Side-chain preferences of a minibinder against an acyl carrier protein

The target was an acyl carrier protein from Pseudomonadota, with the sequence: MSAADADTFEFVVSTIRRTINEDWIADFEITSETRFNDDLELESIEFVKIADQLQAHYGDRLDIAGWLSGKSVAELIGLSVGVLTDYIEQTLAA

The starting design was a minibinder of 88 residues: SNMTPEEIREEVERRTEEAARELERRLREFARERGKLPEFADLIERNVEVARDFLRRQLERNLRVDGEAFVEAVFKIFVAIFQRRVRR

In silico complex, binder last:
Amino acid sequence: MSAADADTFEFVVSTIRRTINEDWIADFEITSETRFNDDLELESIEFVKIADQLQAHYGDRLDIAGWLSGKSVAELIGLSVGVLTDYIEQTLAA
Amino acid sequence: SNMTPEEIREEVERRTEEAARELERRLREFARERGKLPEFADLIERNVEVARDFLRRQLERNLRVDGEAFVEAVFKIFVAIFQRRVRR
Repeated sequence: MSAADADTFEFVVSTIRRTINEDWIADFEITSETRFNDDLELESIEFVKIADQLQAHYGDRLDIAGWLSGKSVAELIGLSVGVLTDYIEQTLAA
Repeated sequence: SNMTPEEIREEVERRTEEAARELERRLREFARERGKLPEFADLIERNVEVARDFLRRQLERNLRVDGEAFVEAVFKIFVAIFQRRVRR
């Protein structure tokens, strides 16, 4: 795993913690397998805010909304942090 | 590149409003069909506000952003979370 990949994961995790911004999130273990819906129990507003911040940070090379629009609801229910970071890393490497 | 800055601002506003209205319509219809509109009306309004701001920022940077894809993504996120909340 490259240093750039570790930086992506760390930035995504920090964005998640900052957006949730509740006492429990600081000590909550977030891994590649952590699911946004079932494990973090995000509200819809929080998910959209996270997507917005990641899109703004990485710029026009990403199209997070377009990427999400291609997923089924079932895929979104199961979406993990790792799937998101993989998308970002793969898009930036292309 | 043929548009003036004023024309760009107007187009951003037009596309943002169009998408926000469509998103709100879809979210309200979804909740109404399931008998949950009164319960979710305020949440829907807040989601639309956050989504409007997000889309506006994307369009300000790039007018090629696909508003329909944006609406679809936000709608699906709402549905996923709605399903979690009503199962409790």

The site centred on the target helix running from Ser44 to Ala56. Binder helix 2 lay along it, meeting target Ile45, Val48, Asp52 and Gln55. Binder helix 3 reached from target Ala65, Leu68 and Ser69 across to target Asn37 and the acidic loop of Glu41 to Glu43. All structures and changes in binding described here were computed, not measured. Each candidate was made from the best design so far, called the working design, and ranked against it.

1. The first candidate combined Asn47Gly in helix 2 with Val79Arg in helix 3. The asparagine had formed a hydrogen bond to target Ser44, and the valine had rested against target Val73. The pair ranked far worse and was dropped. No reliable binding pose emerged. Glycine may have loosened the helix, or arginine may have suited its nonpolar neighbour poorly, but the effects could not be separated.

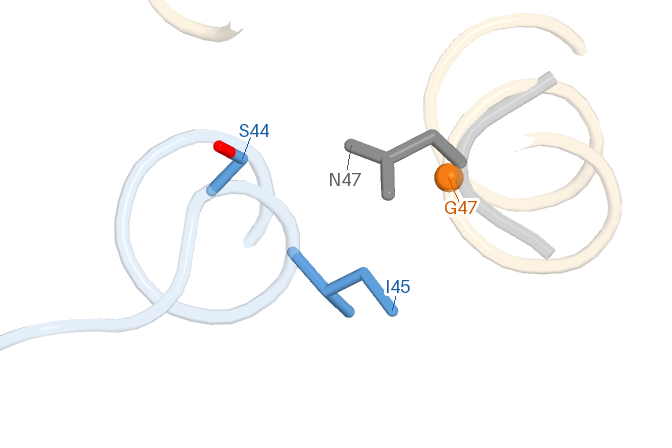
Asn47Gly beside target Ser44 and Ile45, with the old side chain in gray, the new residue in orange and target residues in blue. Each close-up shows one of several predicted models, with close polar atoms joined by dashes; the discussion ignores those that don't recur across predictions.

2. Ile77Asn replaced a helix 3 side chain that lay against target Ser44 and Phe47. It ranked worse, so isoleucine stayed. Asparagine still touched Phe47 and added a hydrogen bond to the Ser44 backbone, which probably did not repay the cost of drawing an amide out of water into a largely nonpolar spot.

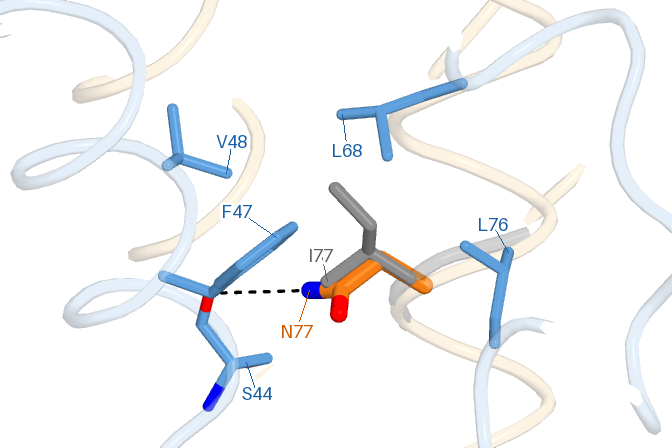
Ile77Asn among target Ser44, Phe47, Val48, Leu68 and Leu76.

3. A turn further along helix 3, Ile81Glu changed a residue in contact with target Glu43 and Ser44. This candidate ranked far better and became the working design. Glutamate kept those contacts and formed hydrogen bonds to the side chain and backbone of Ser44, although binder Arg85 lost its salt bridge to target Glu43. Ser44 begins a target helix, where exposed backbone amides and the helix dipole favour a carboxylate. This likely explains why an acid suited a spot so near an acidic loop.

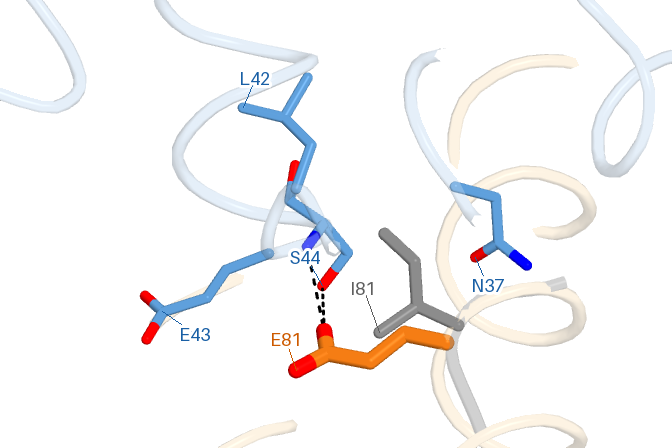
Ile81Glu with target Asn37, Leu42, Glu43 and Ser44.

4. Arg88His altered the binder's C-terminal residue, which had formed a salt bridge with target Glu41. The ranking hardly moved, and arginine was retained. Histidine made no lasting contact, while binder Arg84 gained a hydrogen bond to the backbone of target Asn37. An ion pair at a mobile chain end was presumably worth little.

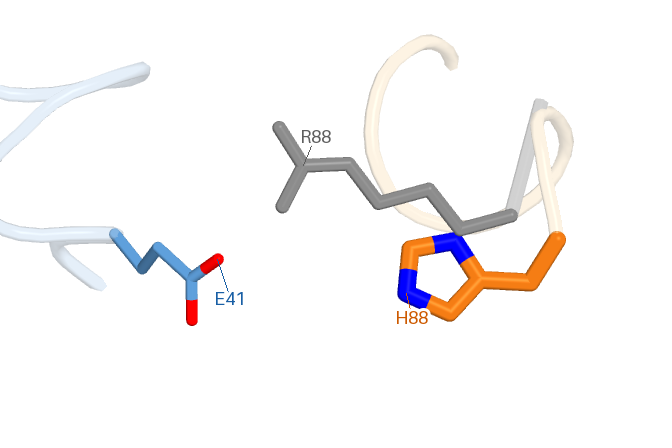
Arg88His and target Glu41.

5. Ile77Val shortened the binder side chain facing target Ser44 and Phe47. It ranked level with the working design and was not adopted. Valine reached the same residues. Set beside the asparagine result, this suggested that nonpolar character mattered more here than exact length.

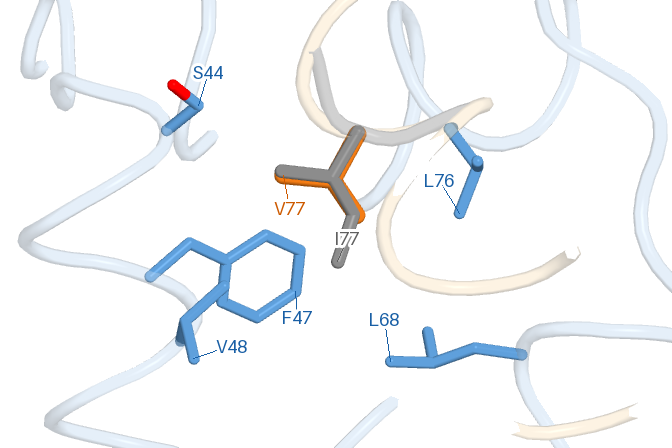
Ile77Val with target Ser44, Phe47, Val48, Leu68 and Leu76.

6. Val50Arg was paired with Phe78Lys. The valine, in helix 2, had sat against target Ile45, Val48 and Lys49, whereas the phenylalanine, in helix 3, only grazed target Ser44. The candidate ranked far worse and was discarded. Its placement on the target was too uncertain to interpret. Arginine may have crowded a nonpolar patch beside a like charge, or lysine may have disturbed the binder's own packing.

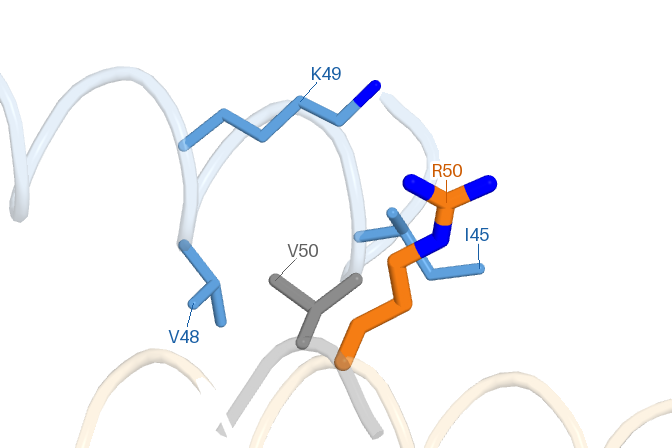
Val50Arg near target Ile45, Val48 and Lys49.

7. Val74Ile and Ala80Val enlarged two residues of helix 3. The first had contacted target Val48, and the second had scarcely reached target Asn37, Val73 and Ile77. Together they ranked better, and both entered the working design. Binder Ile74 stayed on Val48, while Val80 now packed against target Asn37, Leu76 and Ile77. Among other shifts, binder Gln58 gained a hydrogen bond to target Asp63, and binder Arg61 exchanged a salt bridge with target Asp60 for a hydrogen bond to the backbone of target Ala56. Fuller packing at position 80 was a plausible cause, though neither mutation was tested alone.

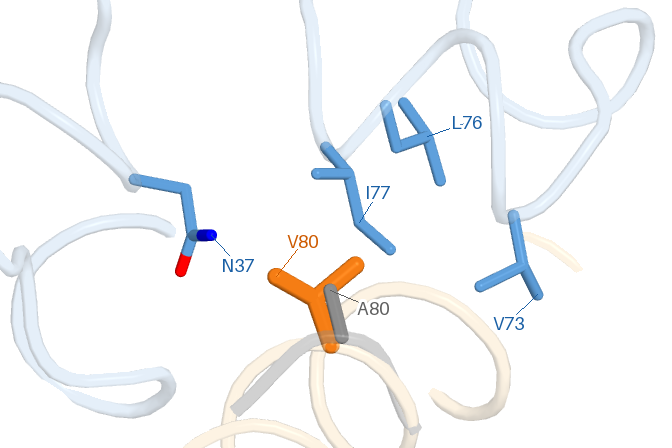
Ala80Val among target Asn37, Val73, Leu76 and Ile77.

8. In helix 2, Asn47Leu replaced a hydrogen-bond partner of target Ser44, and Phe54Val replaced a ring lying across target Ala51, Asp52 and Gln55. The result ranked about the same, and neither was kept. Leucine settled against target Ser44 and Ile45, while valine touched only Asp52. Either both changes were neutral or their effects cancelled.

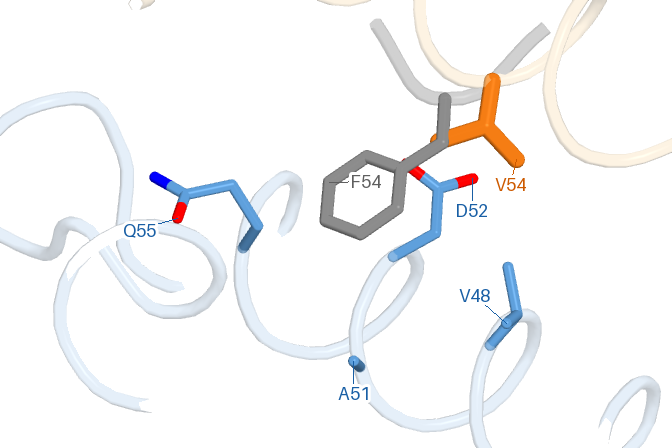
Phe54Val, from the paired mutations, with target Val48, Ala51, Asp52 and Gln55.

9. Phe54Val was then made alone, removing the same ring from target Ala51, Asp52 and Gln55. Again the rank was essentially unchanged, and phenylalanine remained. Valine held on to Asp52, and binder Gln58 moved its hydrogen bond from target Asp63 to Asp52. The ring thus appeared dispensable, perhaps because its neighbours could adjust.

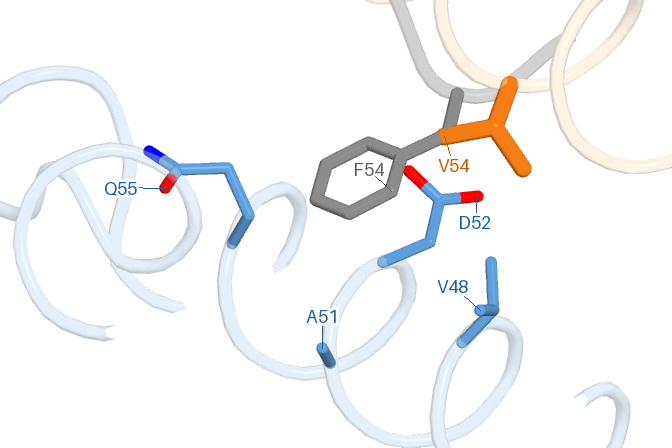
Phe54Val alone, beside target Val48, Ala51, Asp52 and Gln55.

10. Lys76Arg and Phe78Ser both fell in helix 3. The lysine had donated hydrogen bonds to the backbone of target Ser69 and Lys71 and leaned on target Ser69 and Val73, while the phenylalanine brushed target Ser44. This combination ranked worse and was set aside. Arginine preserved the backbone bonds and the Val73 contact, but it and binder Glu72 no longer packed against Ser69. The new serine remained marginal to the interface. A poorer fit of arginine or weaker packing within the binder could each account for the decline.

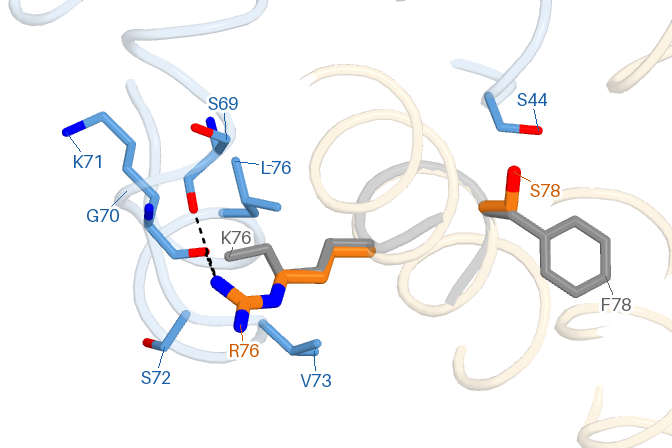
Lys76Arg and Phe78Ser with target Ser44, Ser69, Lys71 and Val73.

11. Asn47Pro exchanged the helix 2 amide that bonded to target Ser44. It ranked worse, leaving the working design as it was. Proline made only glancing contact with target Ser44 and Ile45. Lacking a backbone amide hydrogen, it probably also strained the helix.

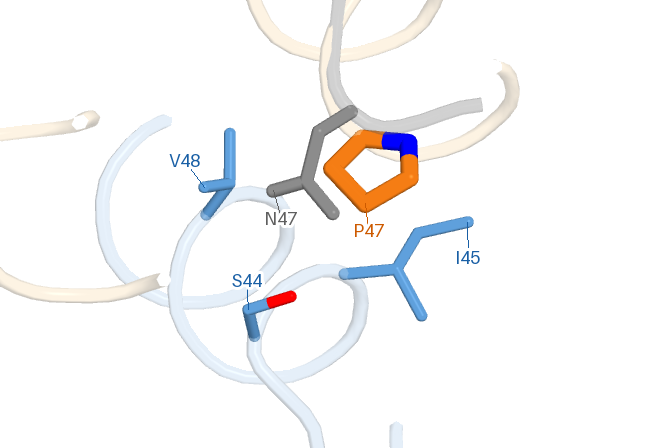
Asn47Pro near target Ser44, Ile45 and Val48.

12. Asn47Leu, now alone, replaced the same partner of target Ser44. The two designs ranked alike, so asparagine stayed. Leucine lay against target Ser44, Ile45 and Val48, and this nonpolar contact from a good helix former may have offset the lost hydrogen bond.

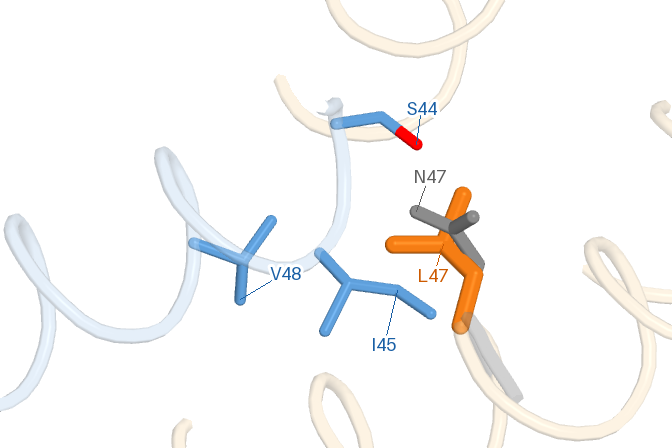
Asn47Leu near target Ser44, Ile45 and Val48.

13. Arg61Leu changed a helix 2 residue that bonded to the backbone of target Ala56 and touched target Gly59. It ranked neither better nor worse and was not carried forward. Leucine merely skimmed target Asp60, implying that the arginine's contacts at this edge of the site contributed little.

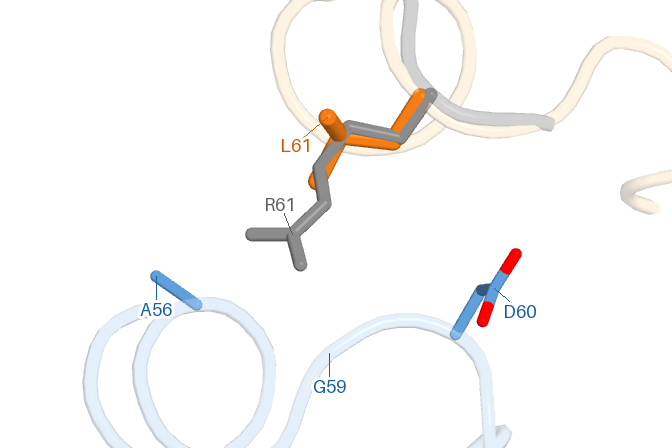
Arg61Leu with target Ala56, Gly59 and Asp60.

14. Asn47Phe put an aromatic ring in place of the amide bonded to target Ser44. The ranking held about steady, and the working design stood. Like leucine, phenylalanine covered target Ser44, Ile45 and Val48. The position evidently had room for bulk, which suggested that proline's difficulty lay more in its backbone than in the missing bond to Ser44.

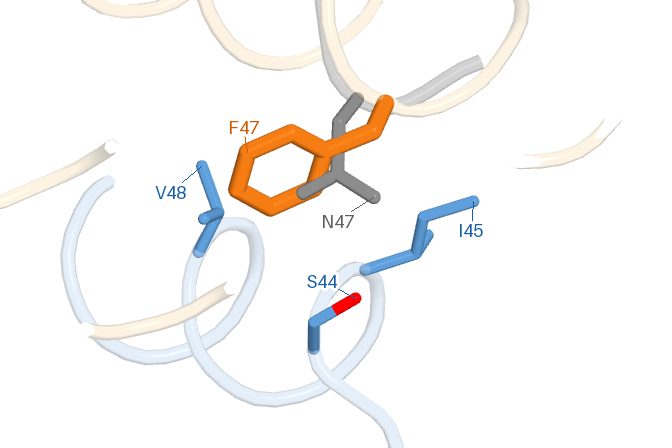
Asn47Phe near target Ser44, Ile45 and Val48.

15. Arg46Ala trimmed a helix 2 residue resting on target Ile45, while Ile74Val restored the starting residue opposite target Val48. The candidate ranked on a par with the working design and was not taken up. Alanine hardly reached Ile45, and valine still met Val48. Unless the mutations offset each other, neither longer side chain was needed, which pointed indirectly to binder Val80 as the source of the gain in candidate 7.

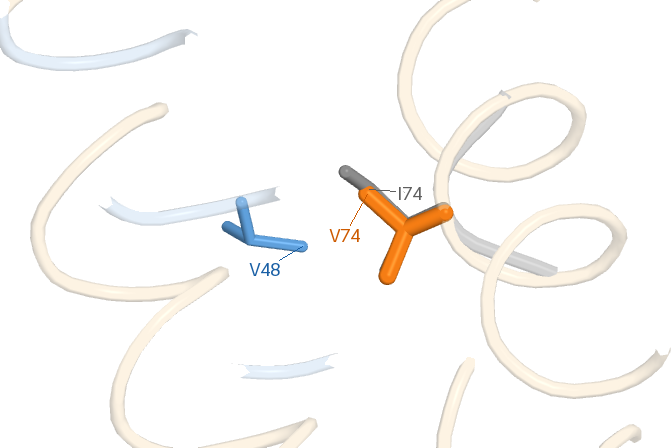
Ile74Val and target Val48.

16. Arg46Leu came with Val80Thr. The arginine had contacted target Ile45, and the valine had nestled among target Asn37, Leu76 and Ile77. The pair ranked far worse and was rejected. No dependable complex was predicted, so contacts offered no explanation. Since position 46 had apparently tolerated alanine, suspicion fell on placing threonine's hydroxyl against nonpolar target residues, although an effect of leucine could not be excluded.

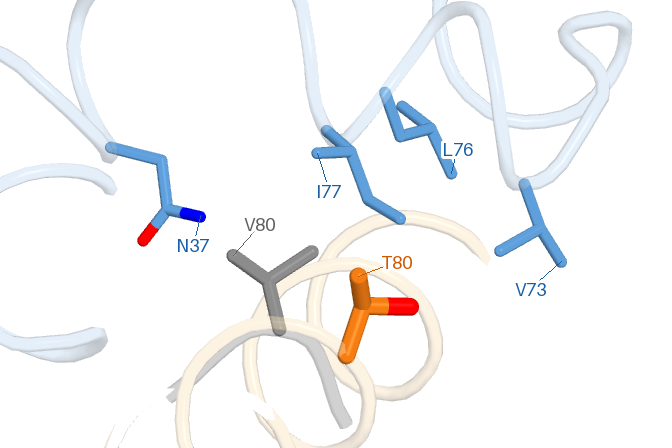
Val80Thr with target Asn37, Val73, Leu76 and Ile77.

17. Phe54Lys and Val80Lys replaced, respectively, the ring over target Ala51, Asp52 and Gln55 and the valine against target Asn37, Leu76 and Ile77. This candidate ranked far worse, and neither lysine was kept. The binder could not be placed with confidence. A long, charged side chain in the snug space at position 80 seemed the likelier cause, but tolerance of valine at position 54 did not establish tolerance of lysine.

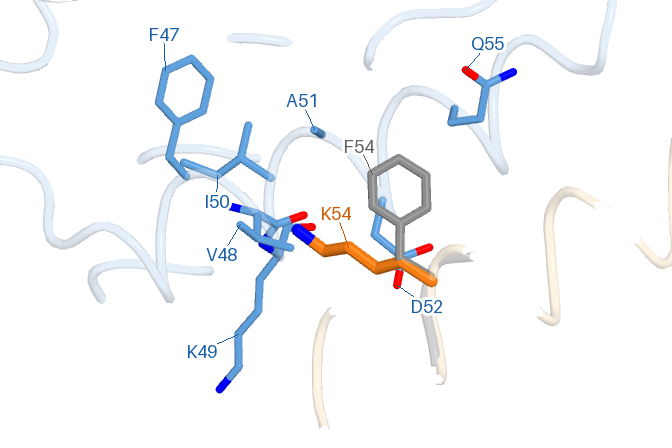
Phe54Lys laid onto the working design's pose, with target Val48, Ala51, Asp52 and Gln55 among the residues drawn.

The best design overall was candidate 7, which carried Val74Ile, Ala80Val and Ile81Glu. It ranked far better than the start, and its interface was predicted with confidence. Its sequence was: SNMTPEEIREEVERRTEEAARELERRLREFARERGKLPEFADLIERNVEVARDFLRRQLERNLRVDGEAFVEAIFKIFVVEFQRRVRR

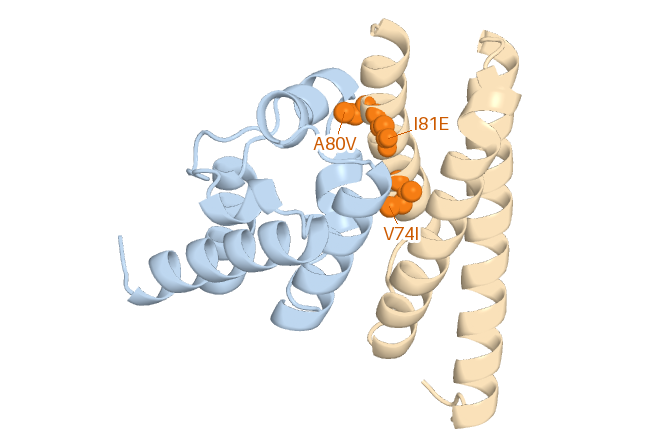
The whole final complex, with the target in pale blue, the binder in pale orange and the side chains that differ from the start as orange spheres.

The predictions favoured a binder anchored through helix 3. The clearest preference was for glutamate at position 81, hydrogen bonded to target Ser44 at the start of its helix. Beside it, they favoured branched nonpolar side chains: isoleucine or valine at binder position 77 against target Phe47 and, on less direct evidence, valine at 80 against target Leu76 and Ile77. Binder Lys76 and Arg84 supplied hydrogen bonds to the target backbone, though Arg84 was never varied. Binder positions 46, 47, 54, 61, 74 and 88 accepted certain substitutions with little change in predicted binding. The predictions disfavoured proline at 47 and asparagine at 77. From paired mutations only, they also cautioned against glycine at 47, arginine at 76, and polar or charged replacements for binder Val50, Phe78, Val79 and Val80.